# Minibinder design against an Arcobacteraceae zeta toxin domain protein

The target is a zeta toxin domain-containing protein from Arcobacteraceae, and the sequence used may be a single domain of it.

Target sequence: MNLEIPRLRMFAGPNGSGKSTIKDVINQELLGIYINPDEIEKEIKYYGFIDFYNYGFESDKKEVLDFFHNSTLLKSVDLLEEASYLKYNDNKLIFSDVSVNSYFASVCADFVRKKLLEARKSFTFETVMSSYDKIELLKLAKKLGYRNYLYYIATSDPIINISRVKNRVSLNGHNVPENKIISRYYRSLDYLKDAVKLSDRSYVFDNSSCEKTWICEITDGTKVDMKVDIAPKWVHEYLLDKK

Starting binder: SIEEELYEIIEELRKIIKYLRKELKEAKGNPEERRIILEAIGAVRNSIFEVRDALEDVIEYEKRRR

Structure prediction before any mutation:
């Protein structure tokens, strides 16, 4: 058994809330293997493949291709036929016959996280946390003996998120439709308390203004240390006063 | 109906992807042509996603009206 306790760091929050700025509050050495689906998509577009040696693990053709061919996400968006053109060689998943998109990048990130959990390796990843599978991930990590760290960042109004995503697209960033920004904003907030309960430490930030504000720290899912006198309404509604 | 027209558009877009994959297979040995065809497949796939999103909105609107 590995004598060191592995750590899972989850940077979470709605699209356009500023998840990438969370790195500013963490020692870079603690990030370890860093998993970002947007960067995975860019990597595959540039190279034509993703090299799993760069993520610290080995796999084989059957394991990787079965994971993609059985993906419920790819099935739900009618991409299983496209996935049948994926190739695997030399620990690389090869997209020479496949046009990569955010759905494929998301499944790549899922696979990388799965392999790192099996190896009990520490890692950090970014997520909107708008689906229950991220709560299941925290449960699994806790069962495997991980210390779970949640860094959650949101805004007071999804209109702020829409504006920031729009500006990101004009700078060649990833686009997200407005209705999905709004629905994901509320779904992410709905999961916040569950994620906090499954985390050994949670750090909550508001990024409604030009500067990120540290609102509170929560230990063992229950012990709240407020960093501000007055918390934003969303922190009360979705975390502090939520049943 | 709007729903029927949107379904028909998705099916036509799927036919275009099938055609483009045939062209991709025939472009074996020509990396630039293959890249352009893959970009076209991606663009058509994104159009399908956008039409599916619109279709979902129409269906939800019609449910509220019944």
């Amino acid at each position: 058994m590995n004598l060191e306790i592995p750590r899972l760091r989850m940077f979470a929050g709605p699209n356009g809330s500023g998840k990438s700025t969370i790195k500013d509050v963490i020692n870079q050495e603690l990030l370890g293997i860093y998993i970002n689906p947007d960067e995975i998509e860019k990597e595959i577009k540039y190279y034509g493949f993703i090299d799993f040696y760069n993520y610290g693990f080995e796999s084989d053709k059957k394991e990787v291709l079965d994971f993609f061919h059985n993906s419920t996400l790819l099935k739900s968006v009618d991409l299983l036929e496209e996935a049948s053109y994926l190739k695997y060689n030399d620990n690389k998943l090869i997209f020479s016959d496949v046009s990569v998109n955010s759905y494929f990048a998301s499944v790549c990130a899922d696979f990388v996280r799965k392999k790192l959990l099996e190896a009990r390796k520490s890692f950090t990843f970014e997520t909107v946390m708008s689906s229950y599978d991220k709560i299941e991930l925290l449960k699994l990590a806790k069962k495997l003996g991980y210390r779970n760290y949640l860094y959650y960042i949101a805004t007071s109004d999804p209109i702020i998120n829409i504006s920031r995503v729009k500006n990101r697209v004009s700078l060649n960033g990833h686009n997200v439709p407005e209705n999905k920004i709004i629905s994901r904003y509320y779904r992410s907030l709905d999961y916040l308390k569950d994620a906090v309960k499954l985390s050994d430490r949670s750090y909550v930030f508001d990024n409604s203004s030009c500067e990120k504000t540290w609102i509170c720290e929560i230990t063992d899912g229950t012990k709240v240390d407020m960093k501000v006198d007055i918390a934003p309404k969303w922190v009360h509604e979705y975390l502090l006063d939520k049943k | 109906s709007i729903e029927e027209e949107l379904y028909e558009i998705i099916e036509e877009l799927r036919k275009i992807i099938k055609y483009l994959r045939k062209e991709l297979k025939e472009a074996k040995g020509n990396p630039e042509e293959r890249r352009i065809i893959l970009e076209a497949i991606g663009a058509v796939r994104n159009s399908i996603f956008e039409v599916r999103d619109a279709l979902e909105d129409v269906i939800e609107y019609e449910k509220r009206r019944r």

The site spans helices and loops. It combines acidic side chains (D78, E82, D97) with nonpolar and aromatic ones (V77, L79, Y85, V98, Y103). The 66-residue binder meets it with two helices, and every residue numbered above 66 here belongs to the target.

All structures and binding outcomes come from prediction, and none has been measured. Each mutant is built on the best design so far, called the baseline, and compared with it.

## The acidic residues and their neighbours

The first mutant combines R21L, I41R and F49Y. R21, on helix 1, forms a salt bridge with E82, rests on Y85 and hydrogen-bonds to the D97 backbone. On helix 2, I41 grazes E82 and F49 lies against L79 and Y103. Engineered into the baseline, these mutations greatly loosen predicted binding. No reliable pose emerges, and the starting design stays. Leucine cannot make the polar contacts of R21, which is one plausible cause.

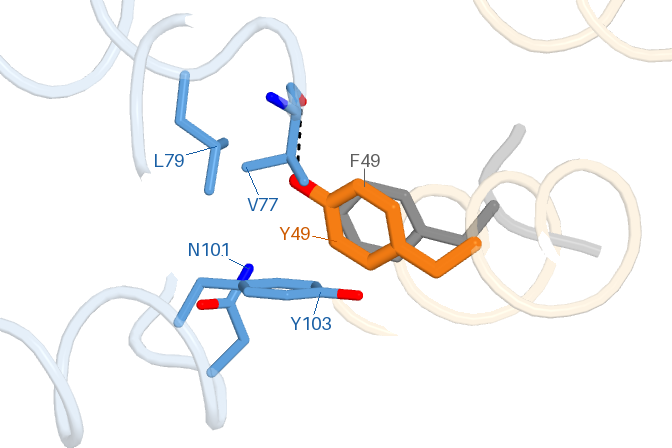
F49Y beside target V77, L79, N101 and Y103, with the old side chain gray, the new one orange and the target's residues blue. Throughout, dashed lines are the polar contacts of just the one model drawn; the description keeps to bonds found in a majority of the models.

Next come L24Y, R45Q, I48K and D57E. L24 rests on D97, while R45 binds the side chain and backbone of D78 and touches L79. I48 has no steady partner, and D57 brushes N179. Modelling suggests better binding, and all four mutations enter the baseline. K48 takes over the salt bridge and backbone hydrogen bond to D78, leaving Q45 only light contacts. Y24 adds a hydrogen bond to D97, though R34 loses its salt bridge there, and E57 still only brushes N179. Position 48 may be a better place from which to reach D78, but the gain belongs to the set.

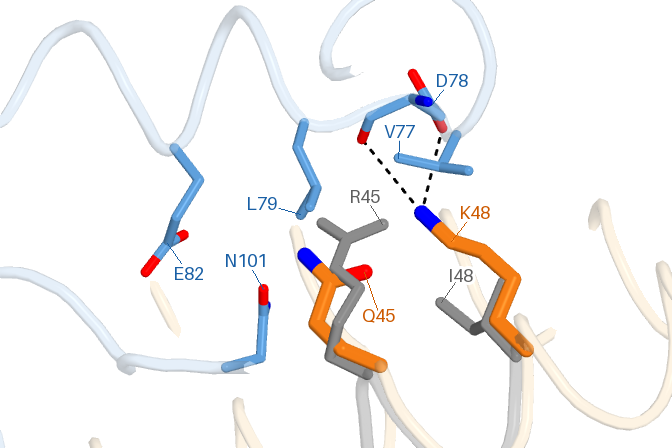
R45Q and I48K with target V77, D78, L79, E82 and N101.

R21Y, K48N and D53E alter the residues that form salt bridges with E82, D78 and K180, respectively. The predicted effect on binding is a severe impairment, with no dependable pose, and the baseline stands. D53E keeps its charge, so the likelier cause is the removal of two positive side chains from an acidic surface.

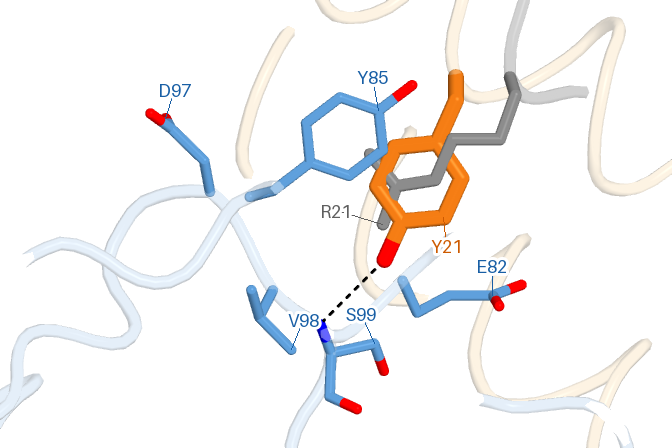
R21Y with target E82, Y85, D97, V98 and S99.

Y24K, Q45V and K48H replace the tyrosine bonded to D97, the glutamine skimming L79 and E82, and the lysine holding D78. They render the binder far less sticky in the prediction, which again finds no convincing pose, and are dropped. Histidine is shorter than lysine and mostly neutral, so it probably cannot hold D78 in the same way.

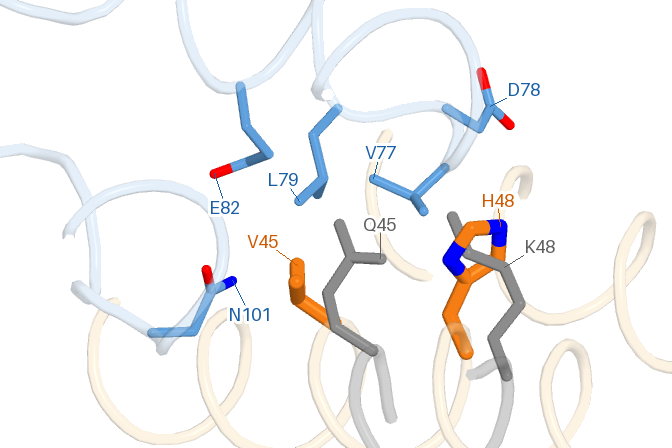
K48H and Q45V with target V77, D78, L79, E82 and N101.

## E82 and the D97 loop

In R21K, F49M and E57S, the outgoing arginine links E82, Y85 and D97, the phenylalanine covers V77, L79 and Y103, and the glutamate grazes N179. For this variant, predicted affinity declines sharply, so it is set aside. K21 pairs with E81 and E82 but leaves Y85 and D97, and M49 keeps only Y103. S57 hydrogen-bonds to N179, while K48 loses the D78 backbone. The new polar contacts apparently cannot make up for the lost packing and backbone bonds.

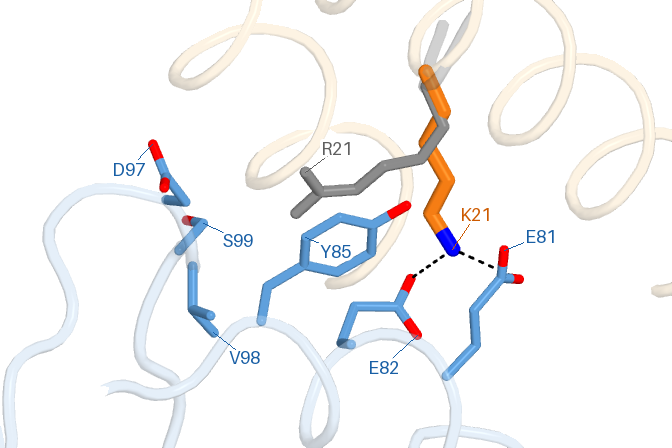
R21K with target E81, E82, Y85, D97, V98 and S99.

The next mutant carries R14P, R34W, L38Y and E57D. R14 leans on D78 and forms a salt bridge with it, L38 sits on D97 and V98, and R34 and E57 lightly touch D97 and N179, respectively. This binder is predicted to engage the target much less tightly than the baseline, which stays. Y38 gains hydrogen bonds to the F95 and V98 backbone and D57 settles against N179, but W34 finds no partner and P14 hardly reaches D78. Proline removes the charge and may also distort helix 1, plausibly outweighing the added loop contacts.

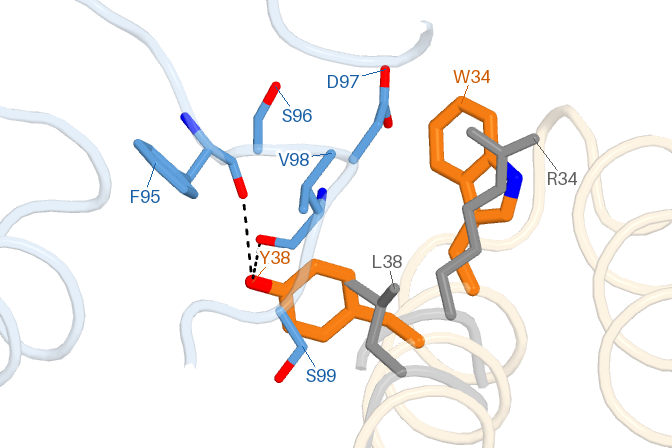
L38Y and R34W with target F95, S96, D97, V98 and S99.

## The V77 and Y103 surface and its flanks

I10F, R52I and D53H follow. I10 has no lasting contact, R52 hydrogen-bonds to the S76 backbone, and D53 pairs with K180. Built into the baseline, the mutations tighten predicted binding, and all three are carried forward. F10 lies against D78, I52 rests on V77, and H53 hydrogen-bonds to Y103. K48 also picks up the V77 backbone. Closer packing around V77 and D78 probably repays the lost salt bridge, although no single mutation can be credited.

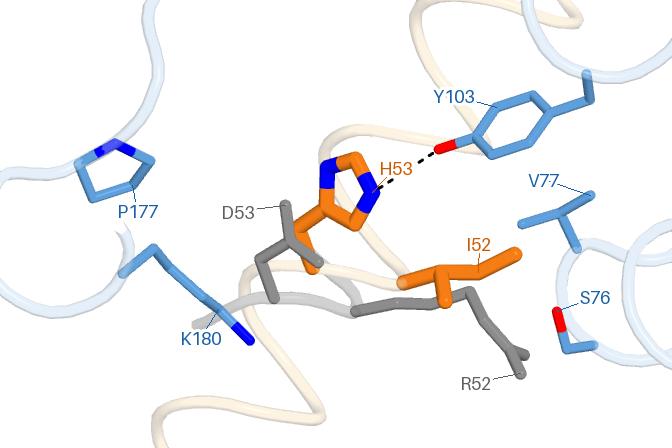
D53H and R52I with target S76, V77, Y103, P177 and K180.

R14P, L38I, I41R and H53Y change the salt bridge to D78, the leucine covering D97 through S99, a glancing contact with E82, and the hydrogen bond to Y103. The calculation suggests much poorer binding, and none is kept. R41 binds E82 and the D97 backbone, and Y53 keeps Y103 while reaching P177 and K180. However, the pose shifts: I38 loses V98, R21 loses the D97 backbone, and F10, P14 and K48 all give up contacts with D78. That weakened hold on D78 is a likely cause.

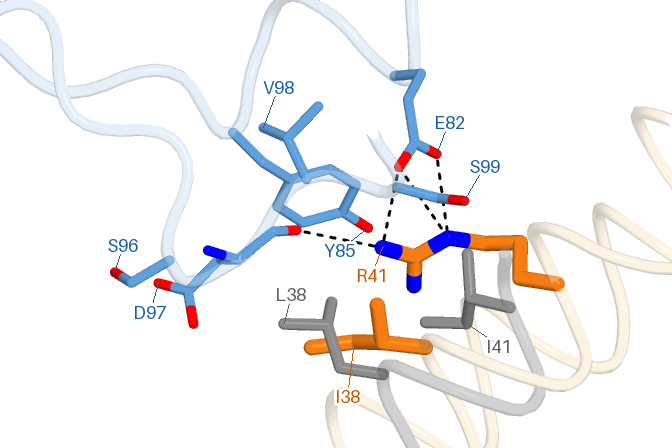
L38I and I41R with target E82, Y85, S96, D97, V98 and S99.

## D78 and the patch around L79

F10L, R14M, F49L and E57T come next. F10 and R14 both contact D78, F49 spans V77, L79, N101 and Y103, and E57 now hydrogen-bonds to N179. The probable result is a large impairment of predicted binding, leaving the baseline unchanged. T57 keeps its hydrogen bond, but L10 loses D78, M14 only grazes it, and L49 retains just V77 and Y103. Since this mutant loses the R14 salt bridge without introducing proline, the charge itself seems to matter.

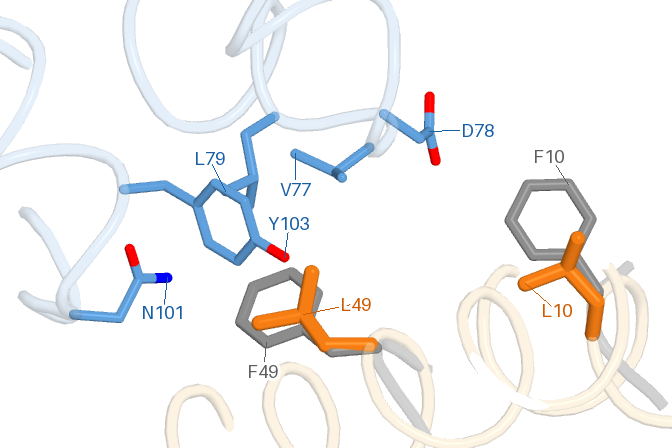
F49L and F10L with target V77, D78, L79, N101 and Y103.

R14F, I17L, K18R and R34F replace the arginine paired with D78 and three residues that lightly touch E82, E81 and D97, respectively. The computed binder becomes far less sticky and has no trustworthy pose, so the set is discarded. R14F is the main suspect, as it removes the only substantial contact among those changed.

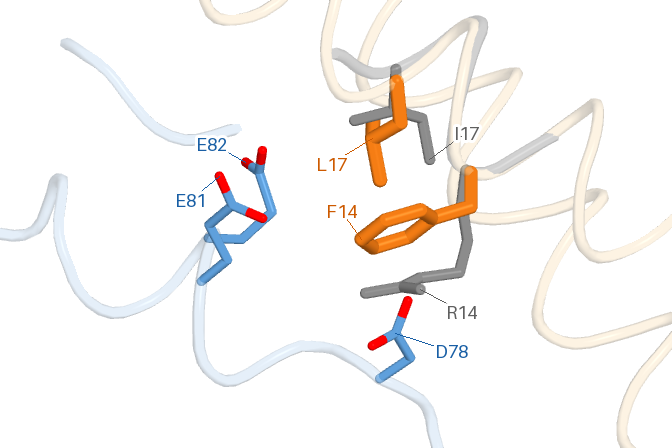
R14F and I17L near target D78, E81 and E82, with the variant laid onto the earlier design's pose.

R14S, F49L and E56H alter the D78 salt bridge, the ring covering the L79 patch, and a faint contact with K180. Predicted affinity falls steeply, and the baseline remains. S14 scarcely reaches D78, L49 again keeps only V77 and Y103, and H56 has no steady partner. K48 also loses its hydrogen bonds to the V77 and D78 backbone, which suggests that the contacts around D78 support one another.

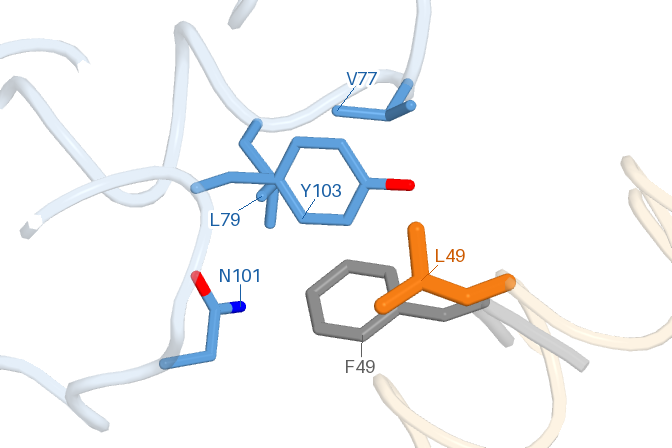
F49L with target V77, L79, N101 and Y103.

Another mutant joins R14P, I41L, Q45R and F49Y. Beforehand, R14 holds D78, I41 skims E82, Q45 skims D78, L79 and E82, and F49 covers its nonpolar patch. The binder bearing these mutations is expected to engage far less tightly and is not adopted. R45 pairs with E82 and touches L79 without recovering its original bridge to D78, and L41 grazes S99. Y49 bonds to the V77 backbone but leaves L79 and N101. P14 and F10 lose D78, and K48 loses its backbone bonds, so gains elsewhere again seem unable to replace this cluster.

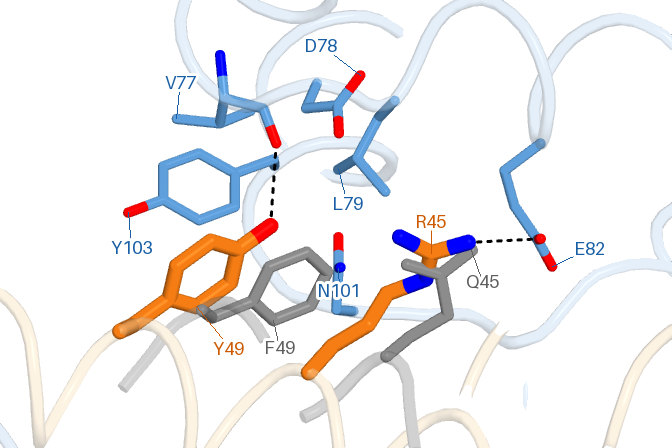
F49Y and Q45R with target V77, D78, L79, E82, N101 and Y103.

I2L, S47A and F49I change two residues with no steady target contact, along with the ring on V77, L79, N101 and Y103. Placed in the baseline, they roughly preserve predicted binding, and with no gain they are not carried forward. L2 and A47 stay clear of the target. I49 keeps V77 and Y103, while Q45 moves onto L79 and hydrogen-bonds to E82. Position 49 therefore need not be aromatic. Leucine makes the same contacts there, so the poor F49L results may owe more to the accompanying loss of R14.

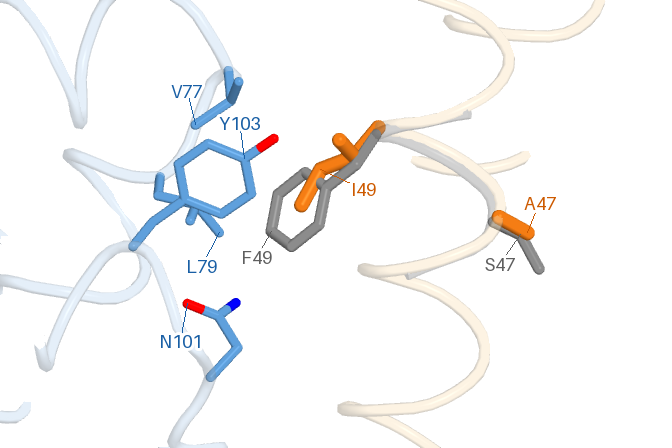
F49I and S47A with target V77, L79, N101 and Y103.

## Around E81, E82 and Y85

F10Y, I17R and Q45L replace the ring on D78, an isoleucine brushing E82, and the glutamine with light contacts to D78, L79 and E82. Modelling points to poorer binding, and the baseline is retained. R17 forms salt bridges with E81 and E82, and L45 rests on L79 and E82. Meanwhile Y10 only grazes D78, K48 loses its D78 packing and V77 backbone bond, and I52 leaves V77. Extra charge pairing here appears to be worth less than a close fit at V77 and D78.

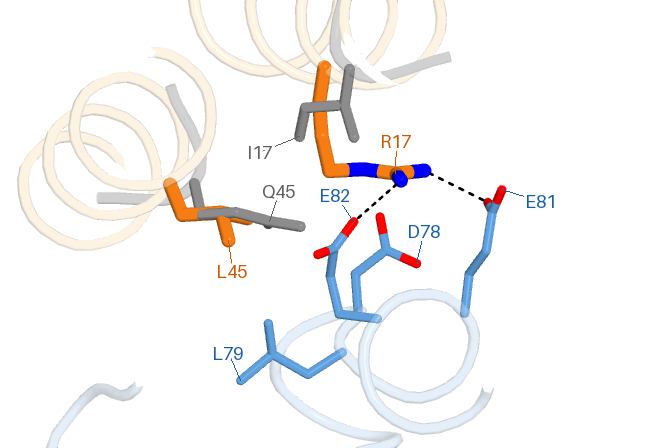
Q45L and I17R with target D78, L79, E81 and E82.

R14L, R21K and Y24H change the helix 1 residues that bind D78, link E82 with Y85 and D97, and hydrogen-bond to D97, respectively. The prediction is a probable impairment, so they are left out. This time K21 reproduces the contacts of the arginine. L14 barely reaches D78, and H24 touches D97 without the hydrogen bond, though R34 regains its salt bridge there. The losses at 14 and 24 explain the decline more readily than the lysine does.

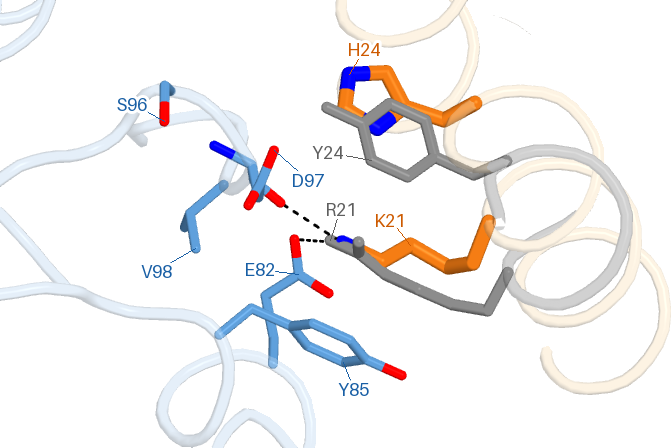
R21K and Y24H with target E82, Y85, S96, D97 and V98.

In I17V, R21Q, L38M and E50S, the old I17 grazes E82, R21 links E82, Y85 and D97, L38 covers D97 through S99, and E50 has no steady contact. The mutations make the modelled binder less sticky and are not kept. V17, M38 and S50 behave much like the residues they replace. Q21 keeps Y85 and hydrogen-bonds to E82, but lacks both the salt bridge and the D97 backbone bond. This is the clearest hint that position 21 benefits from a positive charge.

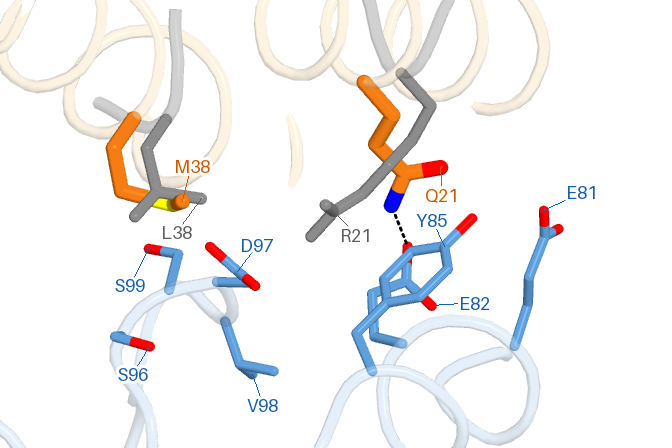
L38M and R21Q with target E81, E82, Y85, S96, D97, V98 and S99.

## The helix 2 face

I17F, F49D and E57R replace a slight contact with E82, the ring on the nonpolar patch, and the hydrogen bond to N179. Computed affinity drops heavily, no credible pose is found, and the baseline holds. Burying an aspartate against V77 and L79, close to the acidic D78, is probably costly, though the other mutations may contribute.

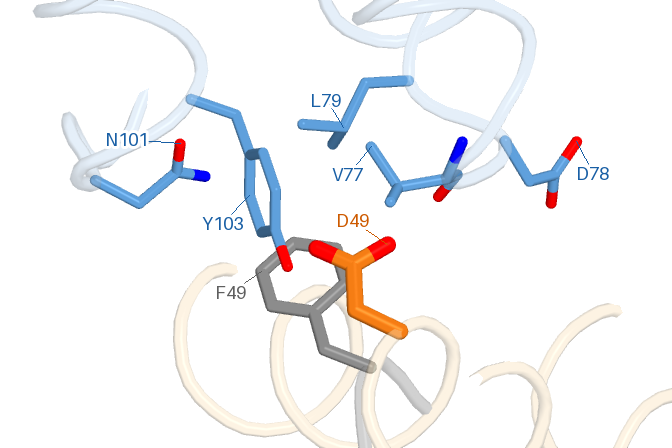
F49D near target V77, D78, L79, N101 and Y103, with the variant laid onto the earlier design's pose.

F10Y, I41M, K48Y and E50H are tested together. F10 rests on D78, I41 brushes E82, K48 binds the D78 side chain and the V77 and D78 backbone, and E50 has no regular partner. This binder is predicted to engage much less tightly, with no well-defined pose, and is dropped. Like asparagine and histidine, tyrosine probably cannot supply the charge and backbone bonding of K48.

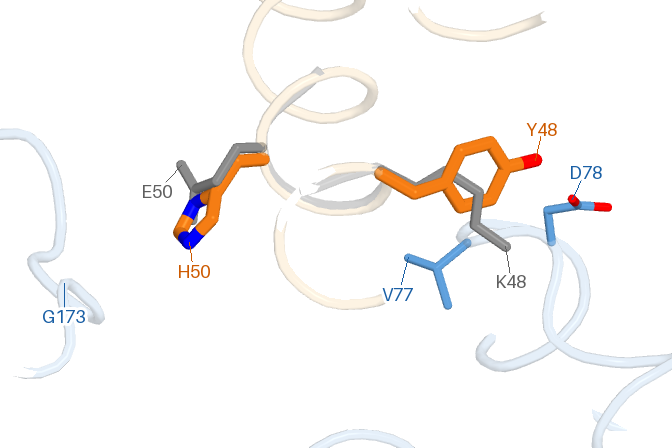
K48Y and E50H near target V77, D78 and G173, with the variant laid onto the earlier design's pose.

## The whole interface

The best design carries L24Y, R45Q, I48K and D57E together with I10F, R52I and D53H. Its predicted binding is far better than that of the start, and its interface is modelled with confidence.

Final binder: SIEEELYEIFEELRKIIKYLRKEYKEAKGNPEERRIILEAIGAVQNSKFEVIHALEEVIEYEKRRR

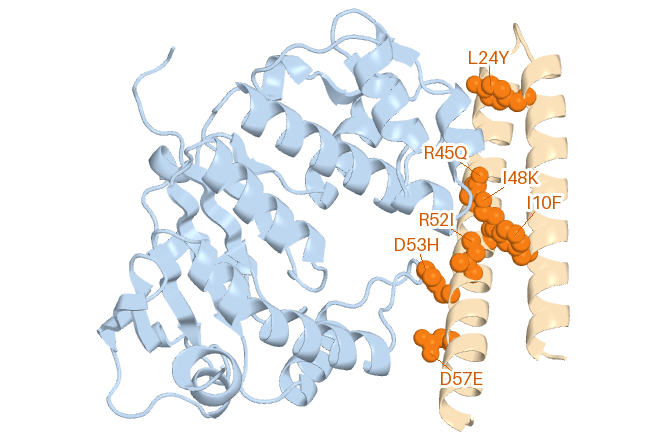
The whole final complex, with the target pale blue, the binder pale orange and the side chains that differ from the start as orange spheres.

The predictions favor a binder that surrounds the target's D78, with arginine at 14 and lysine at 48 supplying charge and phenylalanine at 10 packing alongside. They also favor arginine at 21, linking E82, Y85 and the D97 backbone. Every mutant that replaces R14, R21 or K48 fares worse, although each carries other mutations too.

At the D97 loop, the favored residues are a tyrosine at 24 that can hydrogen-bond and a nonpolar side chain such as leucine at 38. The V77, L79 and Y103 patch suits phenylalanine at 49, with isoleucine tolerated, and a nonpolar residue at 52. At the edge, H53 and E57 provide hydrogen bonds to Y103 and N179.

The predictions argue against proline or other uncharged residues at 14, neutral replacements for R21 or K48, and an acid or tyrosine at 49. They also discourage adding salt bridges to E81 or E82 at the expense of the fit around V77 and D78.